The binder covered a largely helical surface of a thymidylate kinase-like domain-containing protein from a Deltaproteobacteria bacterium, a patch of aromatic and aliphatic side chains mixed with histidines and lysines and edged by loops. All structures and binding calls here came from computation, with no experiment behind them.

Target sequence: MAASMVVVTGPDGSGKSTACAAVVAALQSKYGKESVASANIWDSMEGNFDKEAVVRYLGELDGAARVLFLFHALKHSVDLAQAKEPKLLLVDSYFYKYAAAEFTYGTAPKLVLGAAAGFEKPELTICLDLDAETALQRKGDSSRYESGGGKFTEFQKKMRTHWAVLESQYGPWTHVPAADAPEVVAAKVIAHIEAAGLCKSMR

Starting binder, 79 residues: MSEKEETLEYLRELAEVMEKTIKYFEENGQGEETAEELERKIERIAEKFTNEWLNRMLASLDAIMDYMLEYIEKEEKKQ

Modelled complex:
Amino acid sequence: MAASMVVVTGPDGSGKSTACAAVVAALQSKYGKESVASANIWDSMEGNFDKEAVVRYLGELDGAARVLFLFHALKHSVDLAQAKEPKLLLVDSYFYKYAAAEFTYGTAPKLVLGAAAGFEKPELTICLDLDAETALQRKGDSSRYESGGGKFTEFQKKMRTHWAVLESQYGPWTHVPAADAPEVVAAKVIAHIEAAGLCKSMR
Amino acid sequence: MSEKEETLEYLRELAEVMEKTIKYFEENGQGEETAEELERKIERIAEKFTNEWLNRMLASLDAIMDYMLEYIEKEEKKQ
């Protein structure tokens, strides 16, 4: 049986990676380390890429090249995690966050959707909700990718329409408020995963 | 070449192939380069950089390019 895939996505600064780490640790503790794996785009680059250099580089690419780079790195990261044969795979962001950003940049939708076409539908997608102002306050700083080379909050607000379009196409999604403490957010995410019956096969 | 220098050179060359691939795609294969010429560029990158992680990234790029081509074929059949 292929792994049950759960995605935790949401706007930049919503705490996706913190939530994912906490959820994975808790589920591994409860159901066994080998039963649960995680993936994020950076996994395929670990040990081989300077993250700061990659982030700067992405800010210099044309939209089409950015899509190809991001999506192939994400695909490789998911494939690496799948190769461990977990029963549950938790994926940070999936292509949704990157697609939302690229639509905001004006990248042609057919290129974005074409690159996305081979990615499997998750069993459950959880979207962390946080307003852009609160996200910026928590981050303190942002990359050019997250801000469009300008103000983080203005770019993220422009993305709102594109997030809605993505959910209409790839949803429905389960929304979790992300303003709470990270452990509260993680507990809510875990509760949704368990309520969806996705932990039944583990042990 | 240091790992940082190799990574930056790889990213630069990858961007060039990606740009040309998109142009091929947008021009329905009628541009300056054929699919075979693009494939040879990918092979030259793989030969130049011996880092196994970079070469596995190239394999993932090929998969994404295949998804894009398949997507367009499906969309044309819906006309």

The starting design had no reliably predicted binding mode. Each variant carried two mutations and was compared with the baseline, the best design up to that point.

Tyr10Glu with Phe25Leu, both in the binder's first helix, was evaluated for binding, and the predicted call was unfavorable. One aromatic ring became an acid and the other a smaller aliphatic group. Neither version docked reliably, so no contacts could explain the drop.

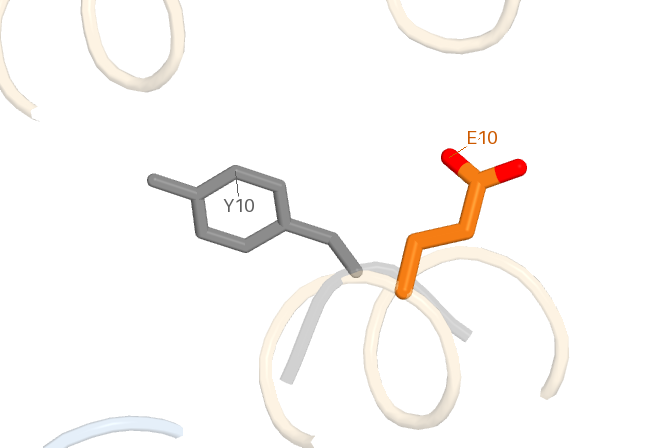
Tyr10Glu, with no target residue near enough to draw; close-ups show the old side chain in gray, the new in orange and target residues in blue. Here and below, any dashes link polar atoms that lie close in one sampled model; only those that persist from model to model count as bonds in the text.

Met57His with Met68Gly, both in the third helix, weakened predicted affinity. Glycine removes a side chain and tends to destabilize helices, which may have contributed, but the binding mode remained unresolved.

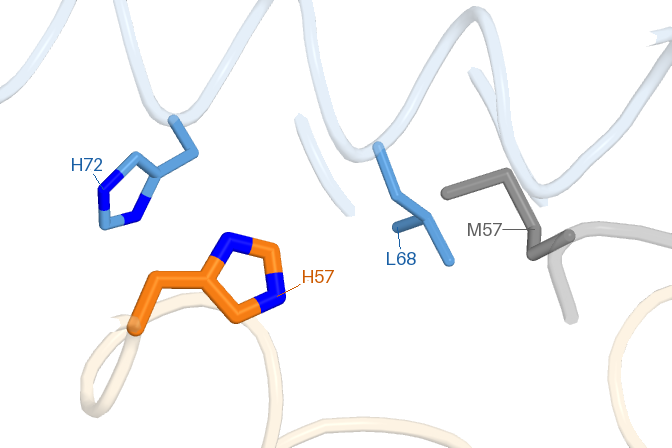
Met57His, with target Leu68 and His72.

For this binder, Lys4Arg with Met68Gln was predicted to hinder binding. The first-helix mutation kept a positive charge, while the third-helix one made a greasy side chain polar. Again there was no dependable complex to interpret.

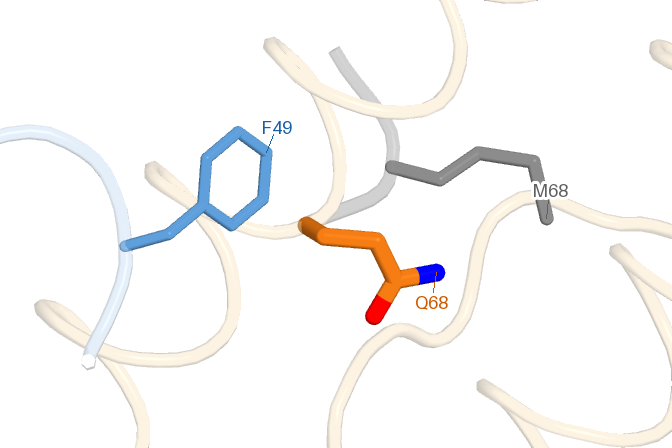
Met68Gln, with target Phe49.

The Glu3Arg plus Met68Asn form was expected to grip the target less tightly. It reversed a charge near the N-terminus and put a short amide at position 68, still without a settled placement. Every replacement of binder Met68 had now lost, though never as a lone mutation.

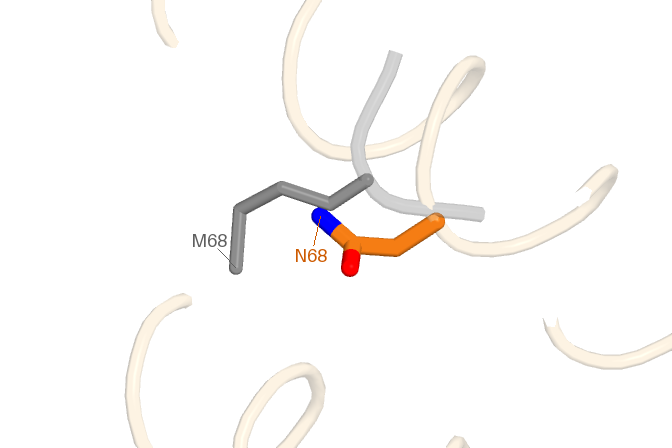
Met68Asn, with no target residue near enough to draw.

Introducing Glu3Lys and Tyr10Phe into the first helix raised predicted affinity greatly, and a well-defined complex appeared. Binder Lys3 hydrogen-bonded to the backbone of target Gly47 and lay against Asn48 and Phe49 in the same loop. Binder Phe10 also rested on Phe49.

Lysine offers a long hydrocarbon stem with a hydrogen-bond donor at its tip, and dropping tyrosine's hydroxyl plausibly suited a nonpolar contact. The credit could not be divided, and both mutations entered the baseline.

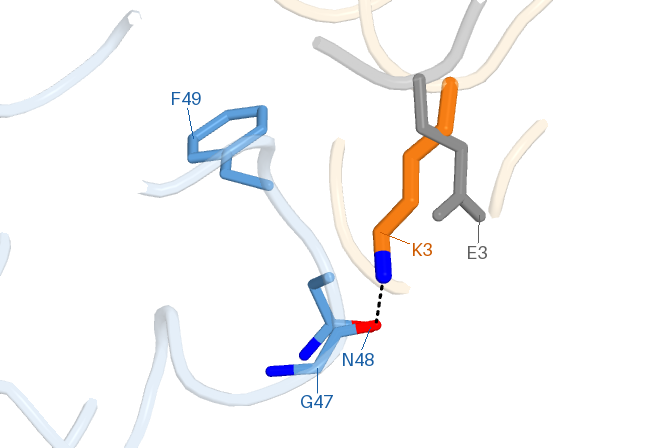
Glu3Lys, with target Gly47, Asn48 and Phe49.

Leu14Phe with Ser60Val was assessed next, and the computed call was strongly unfavorable. Binder Leu14, in the first helix, had touched target Phe69, while Ser60, in the third, had sat against target His72, Lys75 and His76. The variant no longer docked reliably. A branched, nonpolar valine may have fitted poorly among those polar side chains, though the larger ring at 14 could also have interfered.

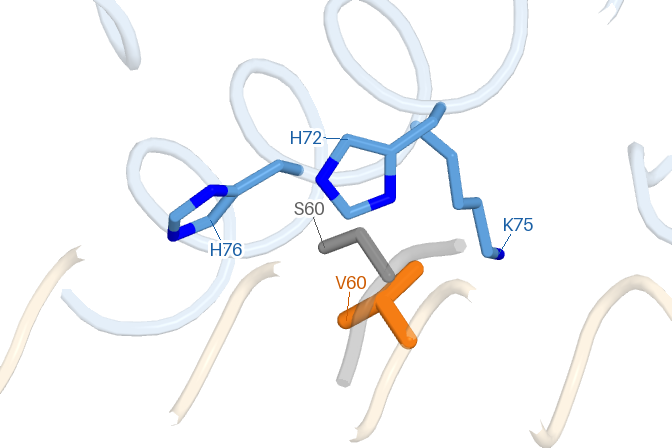
Ser60Val, with target His72, Lys75 and His76.

Met57Thr with Tyr67Ser, both in the third helix, weakened modelled affinity. Binder Met57 had reached target Phe49, Phe69 and His72, whereas threonine reached only His72. Binder Tyr67 had covered target Lys75, Gly118 and Phe119, and serine traded that for a hydrogen bond to the Gly118 backbone.

Elsewhere, binder Leu11 gained target Phe69, but binder Met18 lost target Tyr57 and binder Phe25 lost target Lys110. The new contacts probably failed to repay the lost packing.

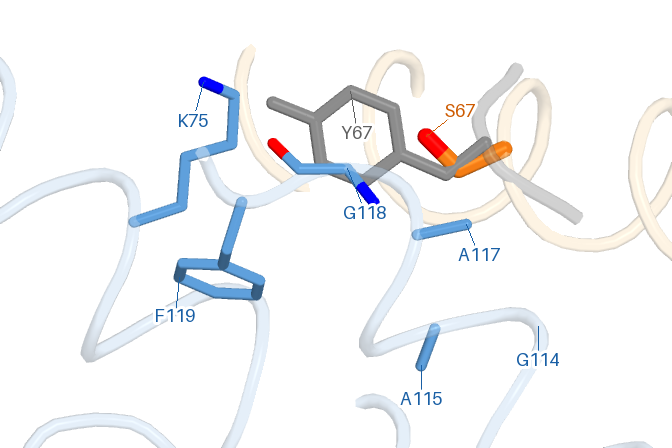
Tyr67Ser, with target residues including Lys75, Gly118 and Phe119.

Ala15His with Met57Ser was predicted to help binding by a large margin. In the first helix, Ala15 had only grazed target Tyr57, whereas histidine both packed against it and hydrogen-bonded to it. In the third, serine gave up methionine's nonpolar contacts for a hydrogen bond to target His72.

Binder Ile22 and Trp53 picked up target Leu111 and Leu80, respectively. Meanwhile binder Met18 left target Tyr57 and Ala65, and Trp53 lost a hydrogen bond to the target's Ser44 backbone. Pairing polar side chains with the target's polar rings may have driven the gain, which showed that methionine's bulk at 57 was dispensable in this combination. Both mutations were carried forward.

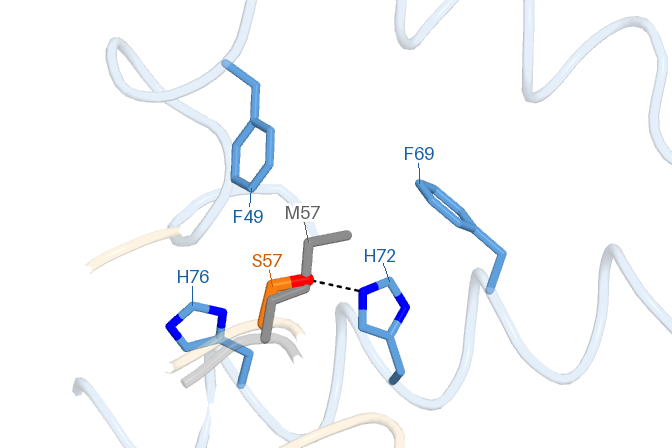
Met57Ser, with target Phe49, Phe69, His72 and His76.

The Phe10Leu plus Leu11Pro form was expected to grip far less tightly. Binder Phe10 had leaned on target Phe49, and Leu11 on target Val54, Tyr57 and Phe69. Afterwards no placement was trustworthy. Proline lacks the backbone NH that a helix needs, so it may have distorted the first helix just as the neighboring ring was removed.

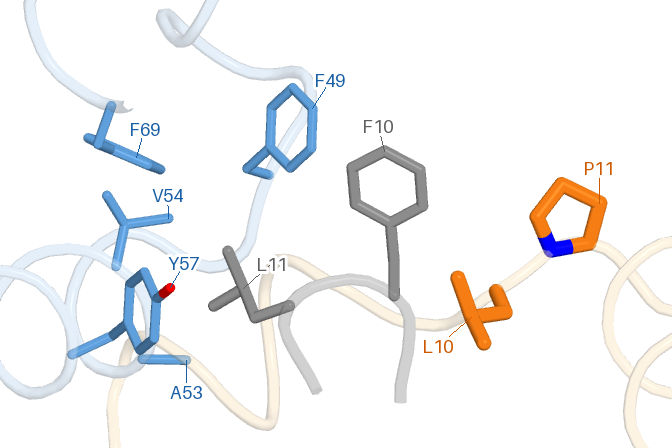
Leu11Pro and Phe10Leu, with target Phe49, Ala53, Val54, Tyr57 and Phe69.

Introducing Leu14Phe and Trp53Ala raised predicted affinity. Binder Phe14 kept leucine's contact with target Phe69 and extended to His72. In the third helix, Trp53 had hydrogen-bonded to target Asn48 and packed against Asn48, His76 and Leu80, while alanine merely touched Asn48. Binder Met18 regained target Ala65 and binder Tyr67 formed a hydrogen bond to target Lys75, although binder Ile22 lost target Leu111.

The added ring may have filled the center better, or losing the bulky indole may have let the helices settle. Both mutations joined the baseline. This also shifted suspicion for the earlier Leu14Phe loss toward Ser60Val, although the background had since changed.

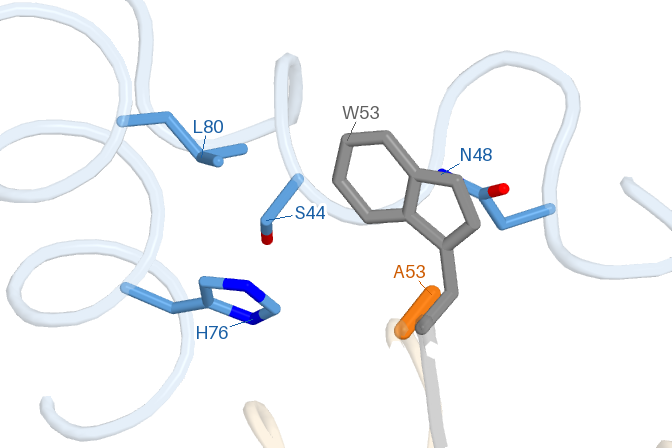
Trp53Ala, with target Ser44, Asn48, His76 and Leu80.

Leu11Lys with Leu54Ile was evaluated, and the predicted call was heavily unfavorable. Binder Leu11 had nestled against target Val54 and Tyr57, and binder Leu54, in the third helix, against target Phe49. The defined binding mode disappeared. Placing a charge in a hydrophobic patch was the likelier problem, but isoleucine's different branching could not be excluded.

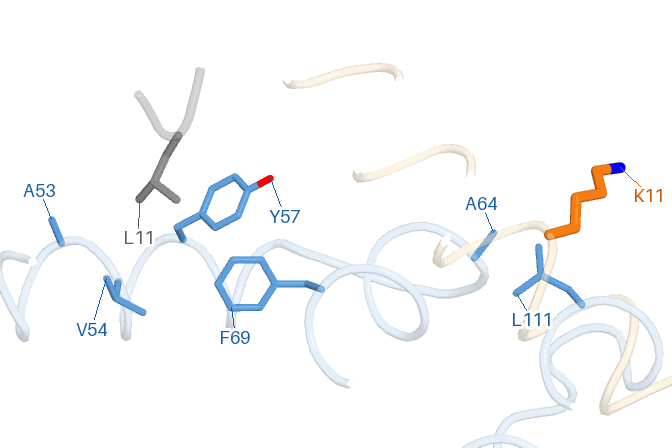
Leu11Lys, with target residues including Val54, Tyr57 and Phe69.

Phe10Met with Arg56Tyr sharply weakened computed affinity. Binder Phe10 had been on target Phe49, and Arg56, in the third helix, on target His76. With no dependable complex left, the cause was uncertain. Methionine may have been a poor substitute for the ring, or a rigid tyrosine may have crowded a spot that flexible arginine fitted.

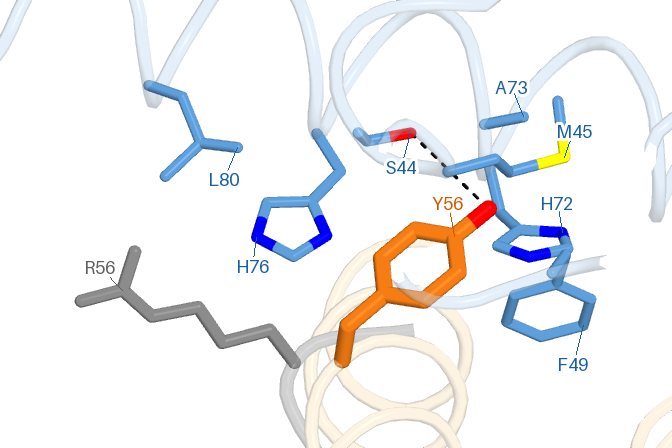
Arg56Tyr, with target residues including Phe49, His72, His76 and Leu80.

For this binder, Glu52Pro with Ser60Val was predicted to hinder binding severely. Binder Glu52 had made no consistent target contact, while Ser60 still adjoined target His72, Lys75 and His76. Docking again became unreliable. The repeat strengthened the case against valine, though proline could have disturbed the third helix without touching the target.

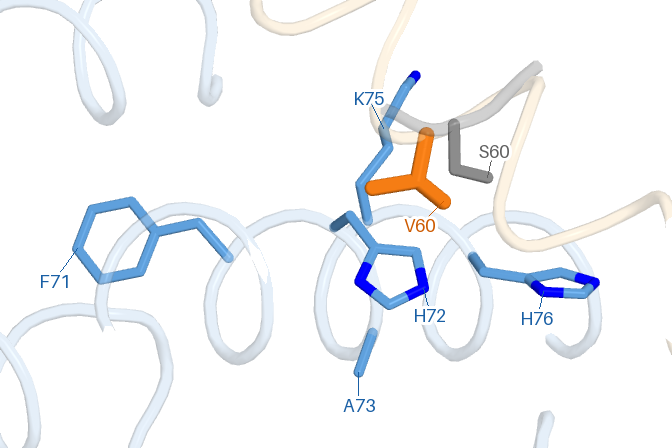
Ser60Val, with target Phe71, His72, Ala73, Lys75 and His76.

The Leu11Phe plus Ile22Met form, altered only in the first helix, was modelled to grip much less tightly. Binder Phe11 kept target Val54 and Tyr57 and added Met45, Phe49 and Phe69. Binder Met22 kept target Ala64 and Leu68, exchanging Ala65 for Val67 and Leu111. Binder Lys4 also gained a salt bridge to target Glu52, and binder Glu26 and Ile64 gained target Leu111 and Leu68, respectively.

However, binder Phe14 lost target Phe69, and binder Tyr67 lost its hydrogen bond to target Lys75. The larger ring at 11 may have displaced Phe14, but the contacts did not readily explain so large a drop.

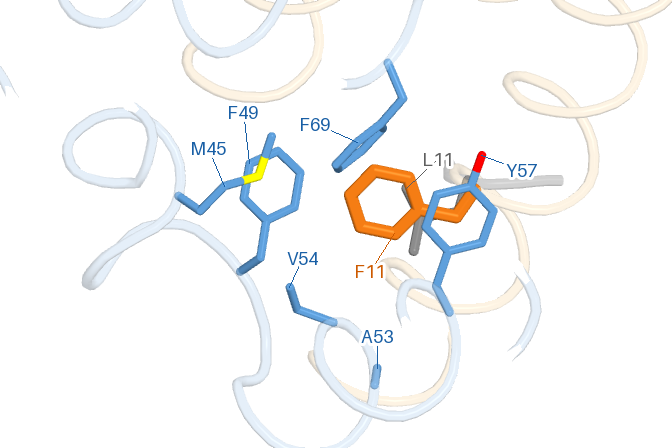
Leu11Phe, with target Met45, Phe49, Ala53, Val54, Tyr57 and Phe69.

Introducing Ser57Glu and Ile64Tyr into the third helix lowered predicted affinity steeply. In the baseline, binder Ser57 had by now switched its hydrogen bond to target His76, and binder Ile64 sat among target Phe71, His72, Ala115 and Phe119. The variant had no credible placement. Both replacements were larger and one was charged, so crowding or a buried acid may have been responsible.

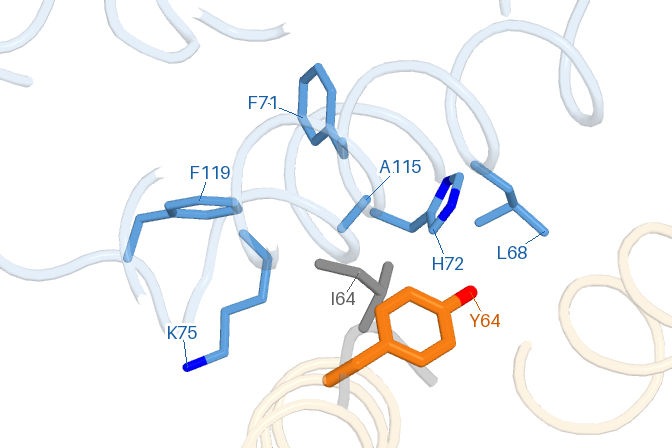
Ile64Tyr, with target residues including Phe71, His72, Ala115 and Phe119.

The best design overall combined Glu3Lys, Tyr10Phe, Leu14Phe, Ala15His, Trp53Ala and Met57Ser. It had a confidently modelled interface and was predicted to bind far better than the start.

Final sequence: MSKKEETLEFLREFHEVMEKTIKYFEENGQGEETAEELERKIERIAEKFTNEALNRSLASLDAIMDYMLEYIEKEEKKQ

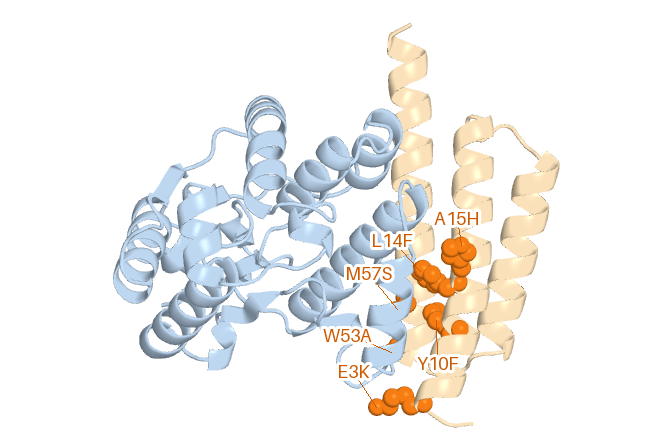
The final complex, with the target in pale blue, the binder in pale orange and side chains that differ from the start as orange spheres.

Taken together, and remembering that no mutation was tested alone, the predictions favored a mostly hydrophobic face with a few well-placed hydrogen bonds. On the binder's first helix, that meant lysine at 3 for the target's Gly47 backbone and phenylalanine at 10 for target Phe49. It also meant leucine at 11 for target Val54 and Tyr57, phenylalanine at 14 for target Phe69 and His72, and histidine at 15 for target Tyr57. Binder Met18, Ile22 and Phe25 continued the nonpolar strip toward target Leu68 and Leu111.

On the third helix, the predictions favored small residues, with alanine at 53 beside target Asn48 and serines at 57 and 60 by the target's histidines. Larger hydrophobic side chains followed, with binder Ile64, Tyr67 and Met68 covering the target's Gly114 to Phe119 region. They argued against helical prolines, losing the ring at 10 or 67, charge or extra bulk at 11, valine at 60, glutamate at 57 and tyrosine at 64. Extra contacts alone did not guarantee better predicted binding.